# Substitutions in a minibinder against an SH2 domain

Target, the SH2 domain of human SH2 domain-containing protein 7: WFHGFITRKQTEQLLRDKALGSFLIRLSDRATGYILSYRGSDRCRHFVINQLRNRRYIISGDTQSHSTLAELVHHYQEAQLEPFKEMLTAAC

Starting minibinder, 80 residues: AGEILFDKEDLRLITERKIKKIGEYIKKKRNAERFYRELKKIEKEFEKVLEIEDDEEFERKVLEIKRKLNDLFEAIKAAA

Here is the predicted structure of the unmutated complex.
Amino acid sequence: WFHGFITRKQTEQLLRDKALGSFLIRLSDRATGYILSYRGSDRCRHFVINQLRNRRYIISGDTQSHSTLAELVHHYQEAQLEPFKEMLTAAC
Amino acid sequence: AGEILFDKEDLRLITERKIKKIGEYIKKKRNAERFYRELKKIEKEFEKVLEIEDDEEFERKVLEIKRKLNDLFEAIKAAA
């Protein structure tokens, strides 16, 4: 599910025909950290993931941190991405 | 370099949610007045950012707001 440096446009093209919750993680040279991108109910959504000073990862909009990106992804396969009522399903 | 990374509406909703969650966390802390004052400063900055029409500048400023919110939350946790 890690795609390296791909653009938002490329990401949305990859996810356009995928099922709800299909996701990937990518890099951007302008965002500090990683970007989680997924197929939402009406459009693709993109969340920044920051690494905190304690090397844990946190997604924007939430206060809970995780020890690895894999753990973060697994969490949101079981919990909704706030403020949206959407969950991750399958890696793209 | 001119790529817009995020949807403006999504950025607004996510940031508003983060502000709300930090505010709820401050309620659980003693001596909360200082933290509320800092949160209100960031919220006022965010309200000004919402008026920005240029998409690239808007996005850059929202990401600054998010960094300030993360820094504030870490400070609240450390002060416990």
């Amino acid at each position: 599910w890690f795609h390296g440096f791909i653009t938002r446009k490329q990401t949305e093209q990859l996810l356009r025909d995928k099922a709800l919750g299909s996701f990937l993680i990518r890099l951007s040279d302008r965002a500090t950290g990683y970007i989680l991108s997924y197929r939402g109910s009406d459009r693709c959504r993109h969340f920044v993931i920051n690494q905190l000073r304690n090397r844990r990862y946190i997604i924007s909009g939430d206060t809970q941190s995780h020890s690895t990106l894999a753990e973060l992804v697994h969490h949101y396969q079981e919990a909704q991405l706030e403020p949206f009522k959407e969950m991750l399903t399958a890696a793209c | 370099a001119g790529e817009i990374l995020f949807d403006k509406e999504d950025l607004r909703l996510i940031t508003e949610r983060k502000i709300k969650k930090i505010g709820e966390y401050i309620k659980k802390k003693r001596n909360a007045e200082r933290f509320y004052r800092e949160l209100k400063k960031i919220e006022k900055e965010f309200e000004k950012v919402l008026e920005i029409e240029d998409d690239e500048e808007f996005e850059r400023k929202v990401l600054e707001i998010k960094r300030k919110l993360n820094d504030l939350f870490e400070a609240i946790k450390a002060a416990a």

The binder's N-terminal loop runs past target Arg8 and Arg30 and sets binder Phe6 against target Ile35, His46 and Val48. Helix 1 crosses the target's basic Arg43 and Arg45, aromatic Phe47 and Phe84, and acidic Asp62 and Glu82. Helix 3 meets target Asn50, Ser60 and Thr63.

All structures and effects on binding are computed, not measured. Each candidate is built from and compared with the working design, the best so far.

## 1. Phe6Ile and Ile14Thr

The predicted binding call for this pair is essentially no change. In the binder's loop, Ile6 keeps target His46 and Val48 and adds Phe47, but loses Ile35 and a backbone hydrogen bond to Arg8. On helix 1, Thr14 keeps target Phe47 and Phe84. New links from binder Ile4 and Asp7 to target Arg8 may compensate. Neither substitution is kept.

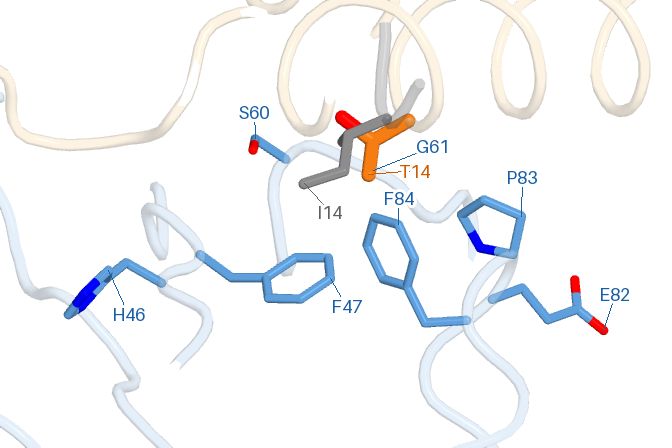
Ile14Thr near target Phe47 and Phe84, with the old side chain gray, the new one orange and target residues blue. Here and below, any dashes link polar atoms that lie close in one sampled model; only those that persist from model to model count as bonds in the text.

## 2. Ile14Trp

Our model suggests that Ile14Trp hinders recognition of the target. Isoleucine fits against target Phe47, Ser60 and Phe84. Tryptophan may be too bulky, though the candidate cannot be placed reliably.

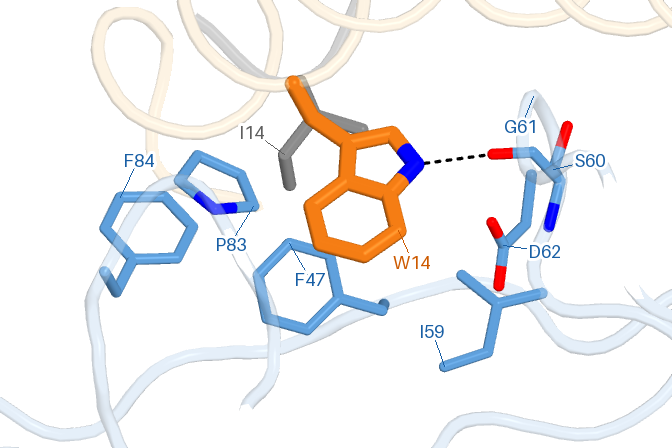
Ile14Trp near target Phe47, Ser60 and Phe84.

## 3. Glu3Tyr

Binding-wise, the Glu3Tyr variant is predicted to be severely impaired. Binder Glu3 lies against target Thr7 and Arg8, hydrogen-bonding to the latter's backbone. Removing its carboxylate may loosen the loop, but the new pose is uncertain.

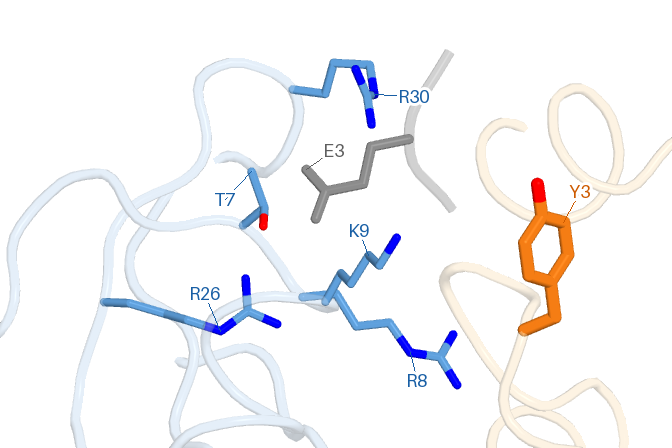
Glu3Tyr, laid onto the earlier design's pose, near target Thr7, Arg8 and Arg30.

## 4. Phe73Val

Following Phe73Val, computed binding is about the same. This helix 3 position still touches target Thr63, and binder Lys77 gains a hydrogen bond to that residue's backbone. The ring seems dispensable here, but the working design retains it.

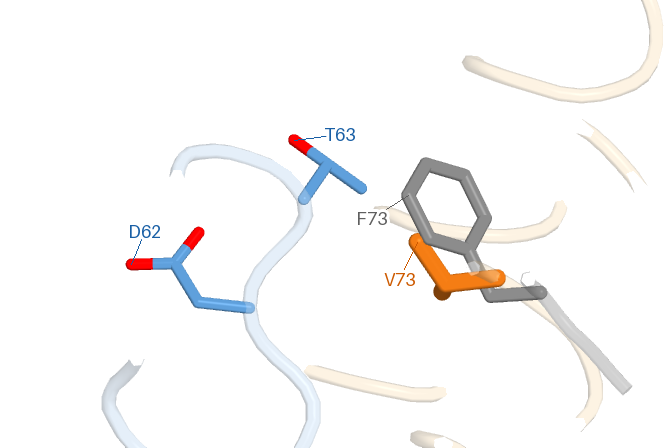
Phe73Val beside target Asp62 and Thr63.

## 5. Glu3Ala

The predicted binding call for Glu3Ala is a loss. The binder's backbone still bonds to target Arg30, but this position's contacts with target Thr7 and Arg8 vanish. Since a small replacement also suffers, glutamate itself probably contributes.

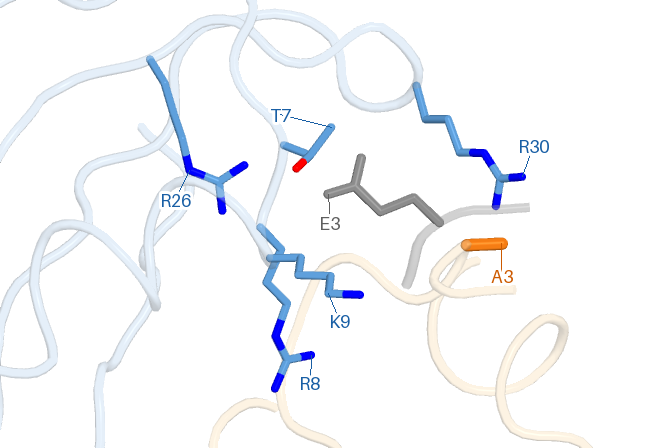
Glu3Ala near target Thr7, Arg8 and Arg30.

## 6. Gly2Gln and Glu3His

Our model suggests that this loop pair weakens recognition. Gln2 finds no lasting contact, while His3 leans on target Arg30 and gives up Thr7 and Arg8. This fits a need for glutamate, though neither substitution is isolated.

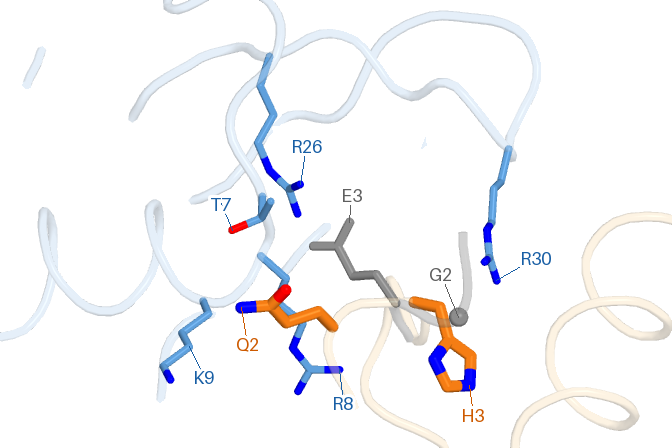
Glu3His and Gly2Gln near target Arg8 and Arg30.

## 7. Ile14Phe and Lys18Arg

In modelled binding, this helix 1 variant is greatly impaired. Previously, Ile14 meets the target's aromatic patch, and Lys18 touches target Gly61 and bonds to the Asp62 backbone. Both replacements are larger, but without a dependable pose, crowding remains a guess.

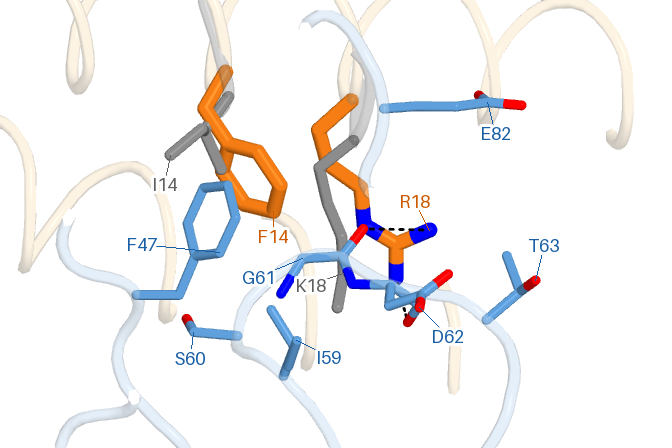
Ile14Phe and Lys18Arg near target Phe47, Gly61 and Asp62.

## 8. Tyr25Leu

Following Tyr25Leu, predicted binding is enhanced. On helix 1, tyrosine has no stable target contact, whereas leucine rests against target Thr63. Binder Phe73 also gains target Leu52 and Ile58, so the smaller side chain may let this nonpolar surface settle closer. This becomes the working design.

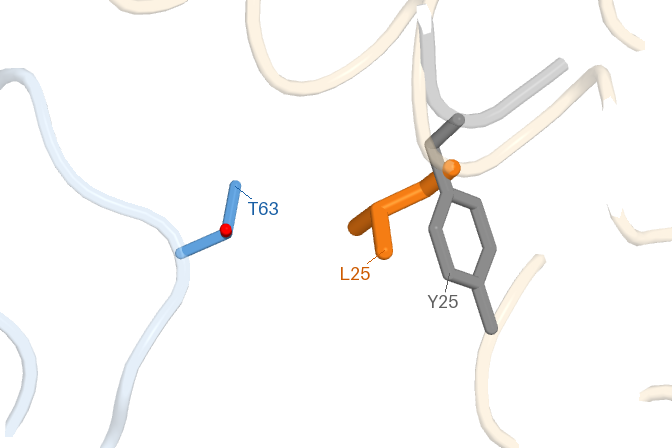
Tyr25Leu beside target Thr63.

## 9. Phe6Trp

The computed binding call for Phe6Trp is a large loss. The phenyl ring sits against target Ile35, His46 and Val48, where an indole may not fit. No trustworthy pose emerges to confirm this.

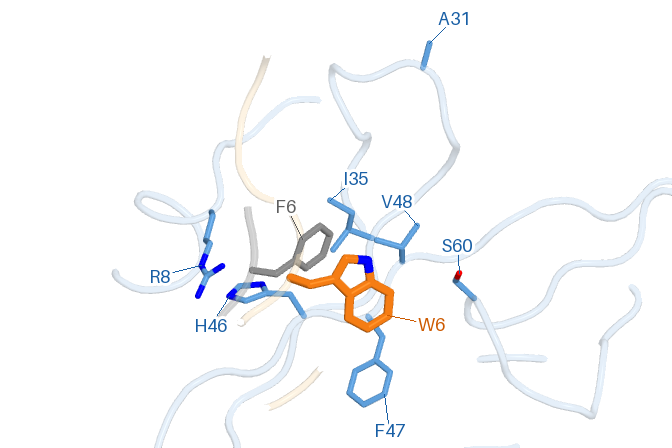
Phe6Trp near target Ile35, His46 and Val48.

## 10. Leu63Glu and Asn70Ser

Our model suggests that this helix 3 pair strongly hinders recognition. Leu63 only grazes target Arg30, Ala31 and Val48; Glu63 bonds to target Ser60. Ser70 loses asparagine's hydrogen bond to target Asn50, and binder Phe6, Ile14 and Lys18 also shed contacts. Either the added charge or the lost amide could be responsible.

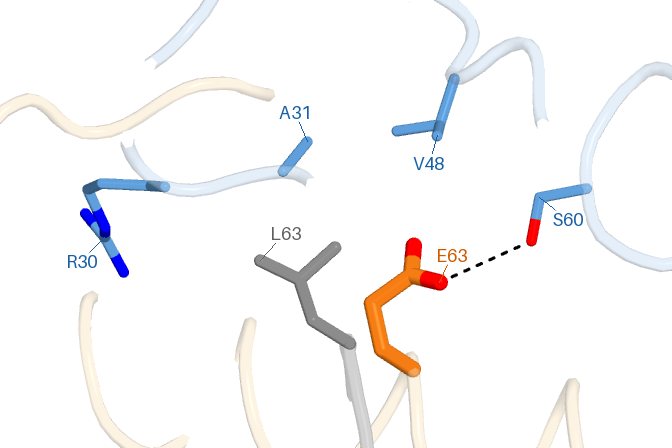
Leu63Glu near target Ala31, Val48 and Ser60.

## 11. Arg17Phe and Lys66Arg

Binding-wise, this variant is expected to be much weaker. On helix 1, Phe17 stays against target Glu82 and Pro83 without arginine's salt bridge. On helix 3, Arg66 bonds to the backbone of target Ser60. Binder Lys21 loses its bridges to target Asp62 and Glu82, and binder Leu25 leaves target Thr63, suggesting that helix 1 shifts.

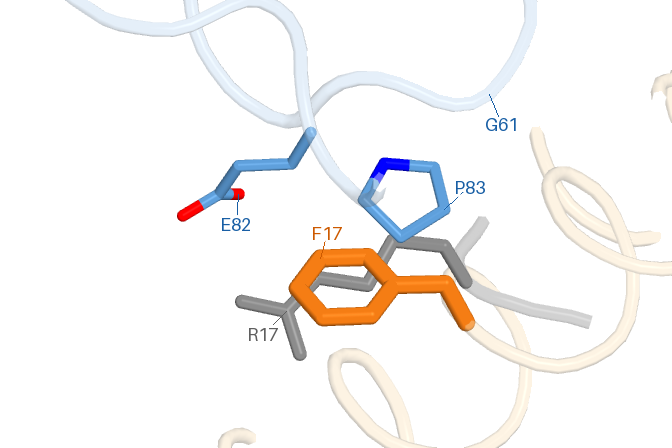
Arg17Phe near target Glu82 and Pro83.

## 12. Lys66Asn

Following Lys66Asn, modelled binding is enhanced. Lysine simply rests on target Ser60, while asparagine hydrogen-bonds to target Asn50. A short, neutral amide seems better matched to this polar strand residue. The substitution joins the working design.

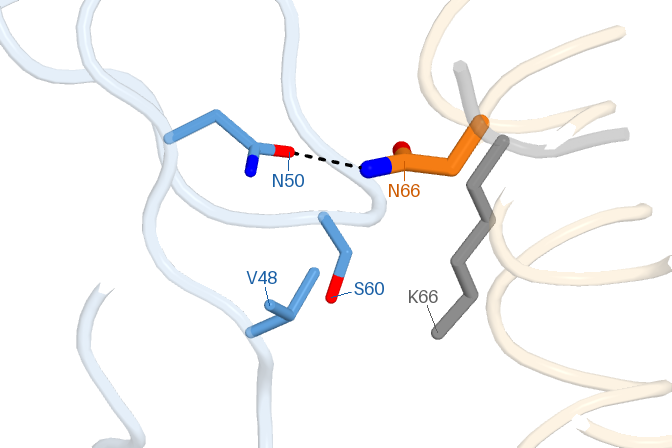
Lys66Asn near target Asn50 and Ser60.

## 13. Lys18Arg

The predicted binding call for Lys18Arg alone is a large loss. Arginine keeps the bond to target Asp62's backbone and adds one to Ser60's, but its packing moves from target Gly61 and Asp62 to Ser60. Binder Asn66 loses its bond to target Asn50, so the broader guanidinium may disturb nearby contacts.

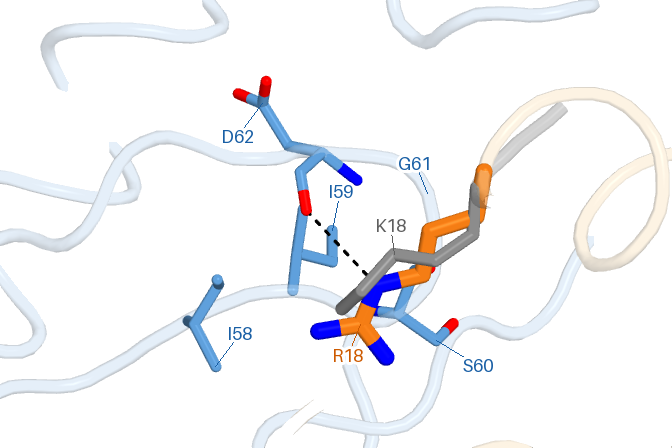
Lys18Arg near target Ser60, Gly61 and Asp62.

## 14. Arg17Val

Our model suggests that Arg17Val hardly affects recognition. Valine keeps target Pro83 but loses Glu82, while binder Lys18 gains a bond to the backbone of target Ile59. Arginine's salt bridge appears replaceable. Valine is not carried forward.

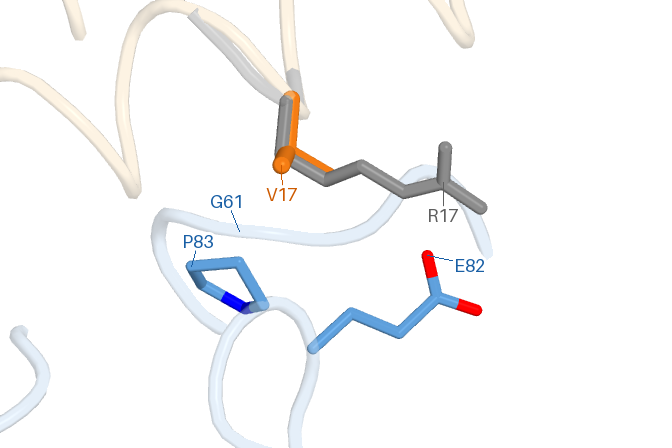
Arg17Val near target Glu82 and Pro83.

## 15. Asp10Thr

In computed binding, the Asp10Thr variant is severely impaired. On helix 1, aspartate forms salt bridges with target Arg43 and Arg45 and touches Phe84. Neutral threonine cannot pair those charges, a likely cause, although its placement is unresolved.

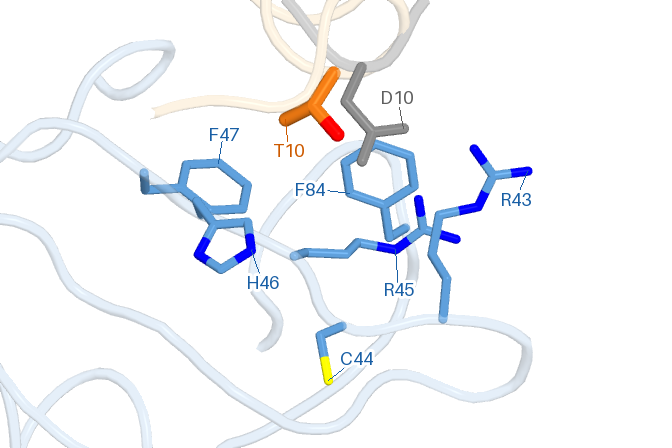
Asp10Thr near target Arg43, Arg45 and Phe84.

## 16. Lys18Arg and Glu59Lys

Following these substitutions, predicted binding is sharply reduced. Glu59, on helix 3, forms a salt bridge with target Arg30, which lysine could repel. However, the pose is unreliable, and Lys18Arg is costly enough alone that the reversal's share is unknown.

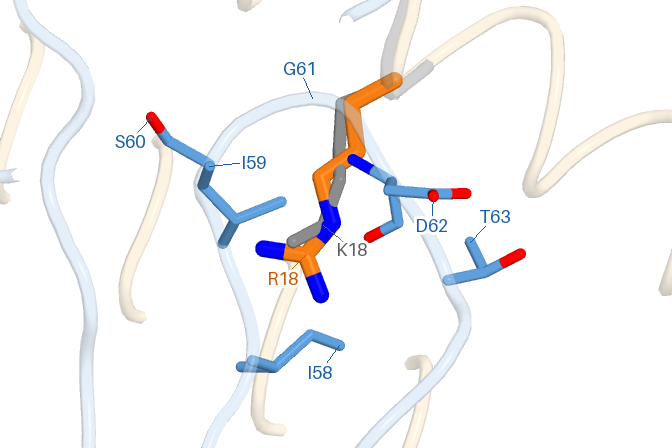
Lys18Arg, laid onto the earlier design's pose, near target Ser60, Gly61 and Asp62.

## 17. Ala1Ser and Arg17Asn

The modelled binding call for this pair is a gain. Asn17 stays against target Glu82 and Pro83, exchanging the salt bridge for hydrogen bonds to target Glu82 and the Gly61 backbone. Binder residue 1 has no persistent contact in either form, so Asn17 is the likelier contributor, though untested alone. Both enter the working design.

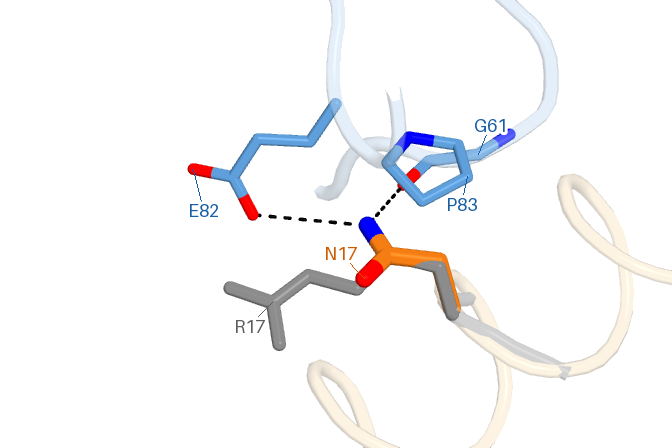
Arg17Asn near target Gly61, Glu82 and Pro83.

## 18. Ile4Pro

Our model suggests that Ile4Pro leaves recognition much as it is. This loop residue bonds to target Arg8 through its own backbone, and proline preserves that bond, which may explain the tolerance. Isoleucine stays.

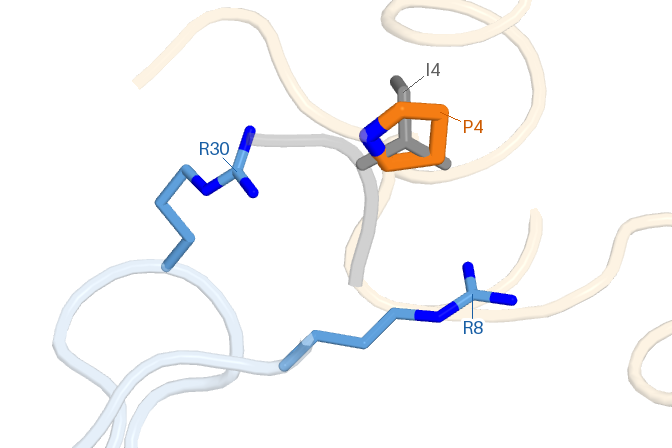
Ile4Pro near target Arg8 and Arg30.

## 19. Ile22Tyr

Binding-wise, the Ile22Tyr variant is predicted to be impaired. On helix 1, isoleucine only brushes target Thr63; tyrosine lies against it and bonds to the backbone of target Asp62. But binder Asn17 and Lys18 lose their bonds to the target backbone at Gly61 and Asp62, apparently a poor exchange.

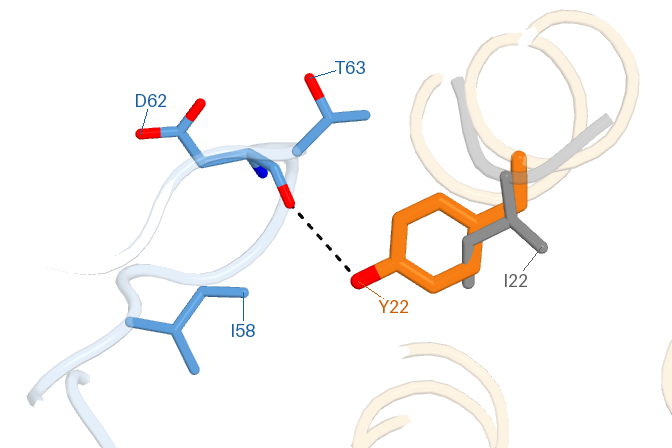
Ile22Tyr near target Asp62 and Thr63.

## The resulting design

The best design carries Ala1Ser, Arg17Asn, Tyr25Leu and Lys66Asn. Its interface is confidently modelled, and its predicted binding is far better than the starting design's.

Final sequence: SGEILFDKEDLRLITENKIKKIGELIKKKRNAERFYRELKKIEKEFEKVLEIEDDEEFERKVLEINRKLNDLFEAIKAAA

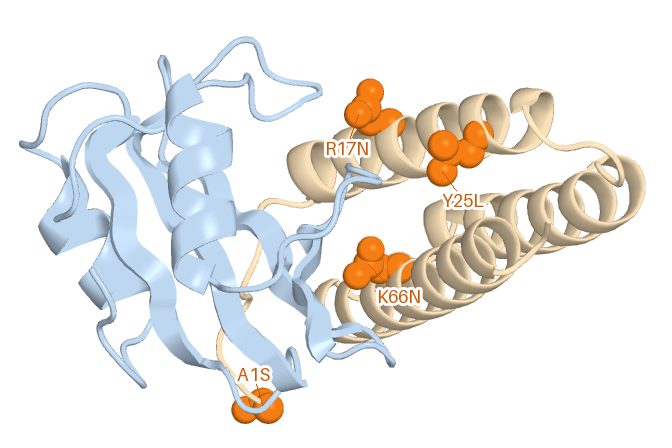
The whole final complex, with the target pale blue, the binder pale orange and side chains that differ from the start as orange spheres.

## What this target wants

The predictions favor acidic binder residues at the target's basic sites: Glu3 beside target Thr7, Arg8 and Lys9, and Asp10 against target Arg43 and Arg45. They also favor hydrophobic side chains of limited size, with Phe6 on target Ile35, His46 and Val48, and Ile14 on target Phe47 and Phe84. The smaller Ile6 and Thr14 are tolerated together.

Around the target loop from Ser60 to Thr63, fit seems to matter more than reach. The favored binder has Asn17 and Lys18 bonding to that loop's backbone, Lys21 pairing with target Asp62 and Glu82, and Leu25 against target Thr63. On helix 3, the amides of Asn66 and Asn70 engage target Asn50.

The predictions disfavor removing the binder's acids at 3 or 10, tryptophan at 6 or 14, arginine at 18 and tyrosine at 22. A new hydrogen bond is best judged together with the contacts lost around it.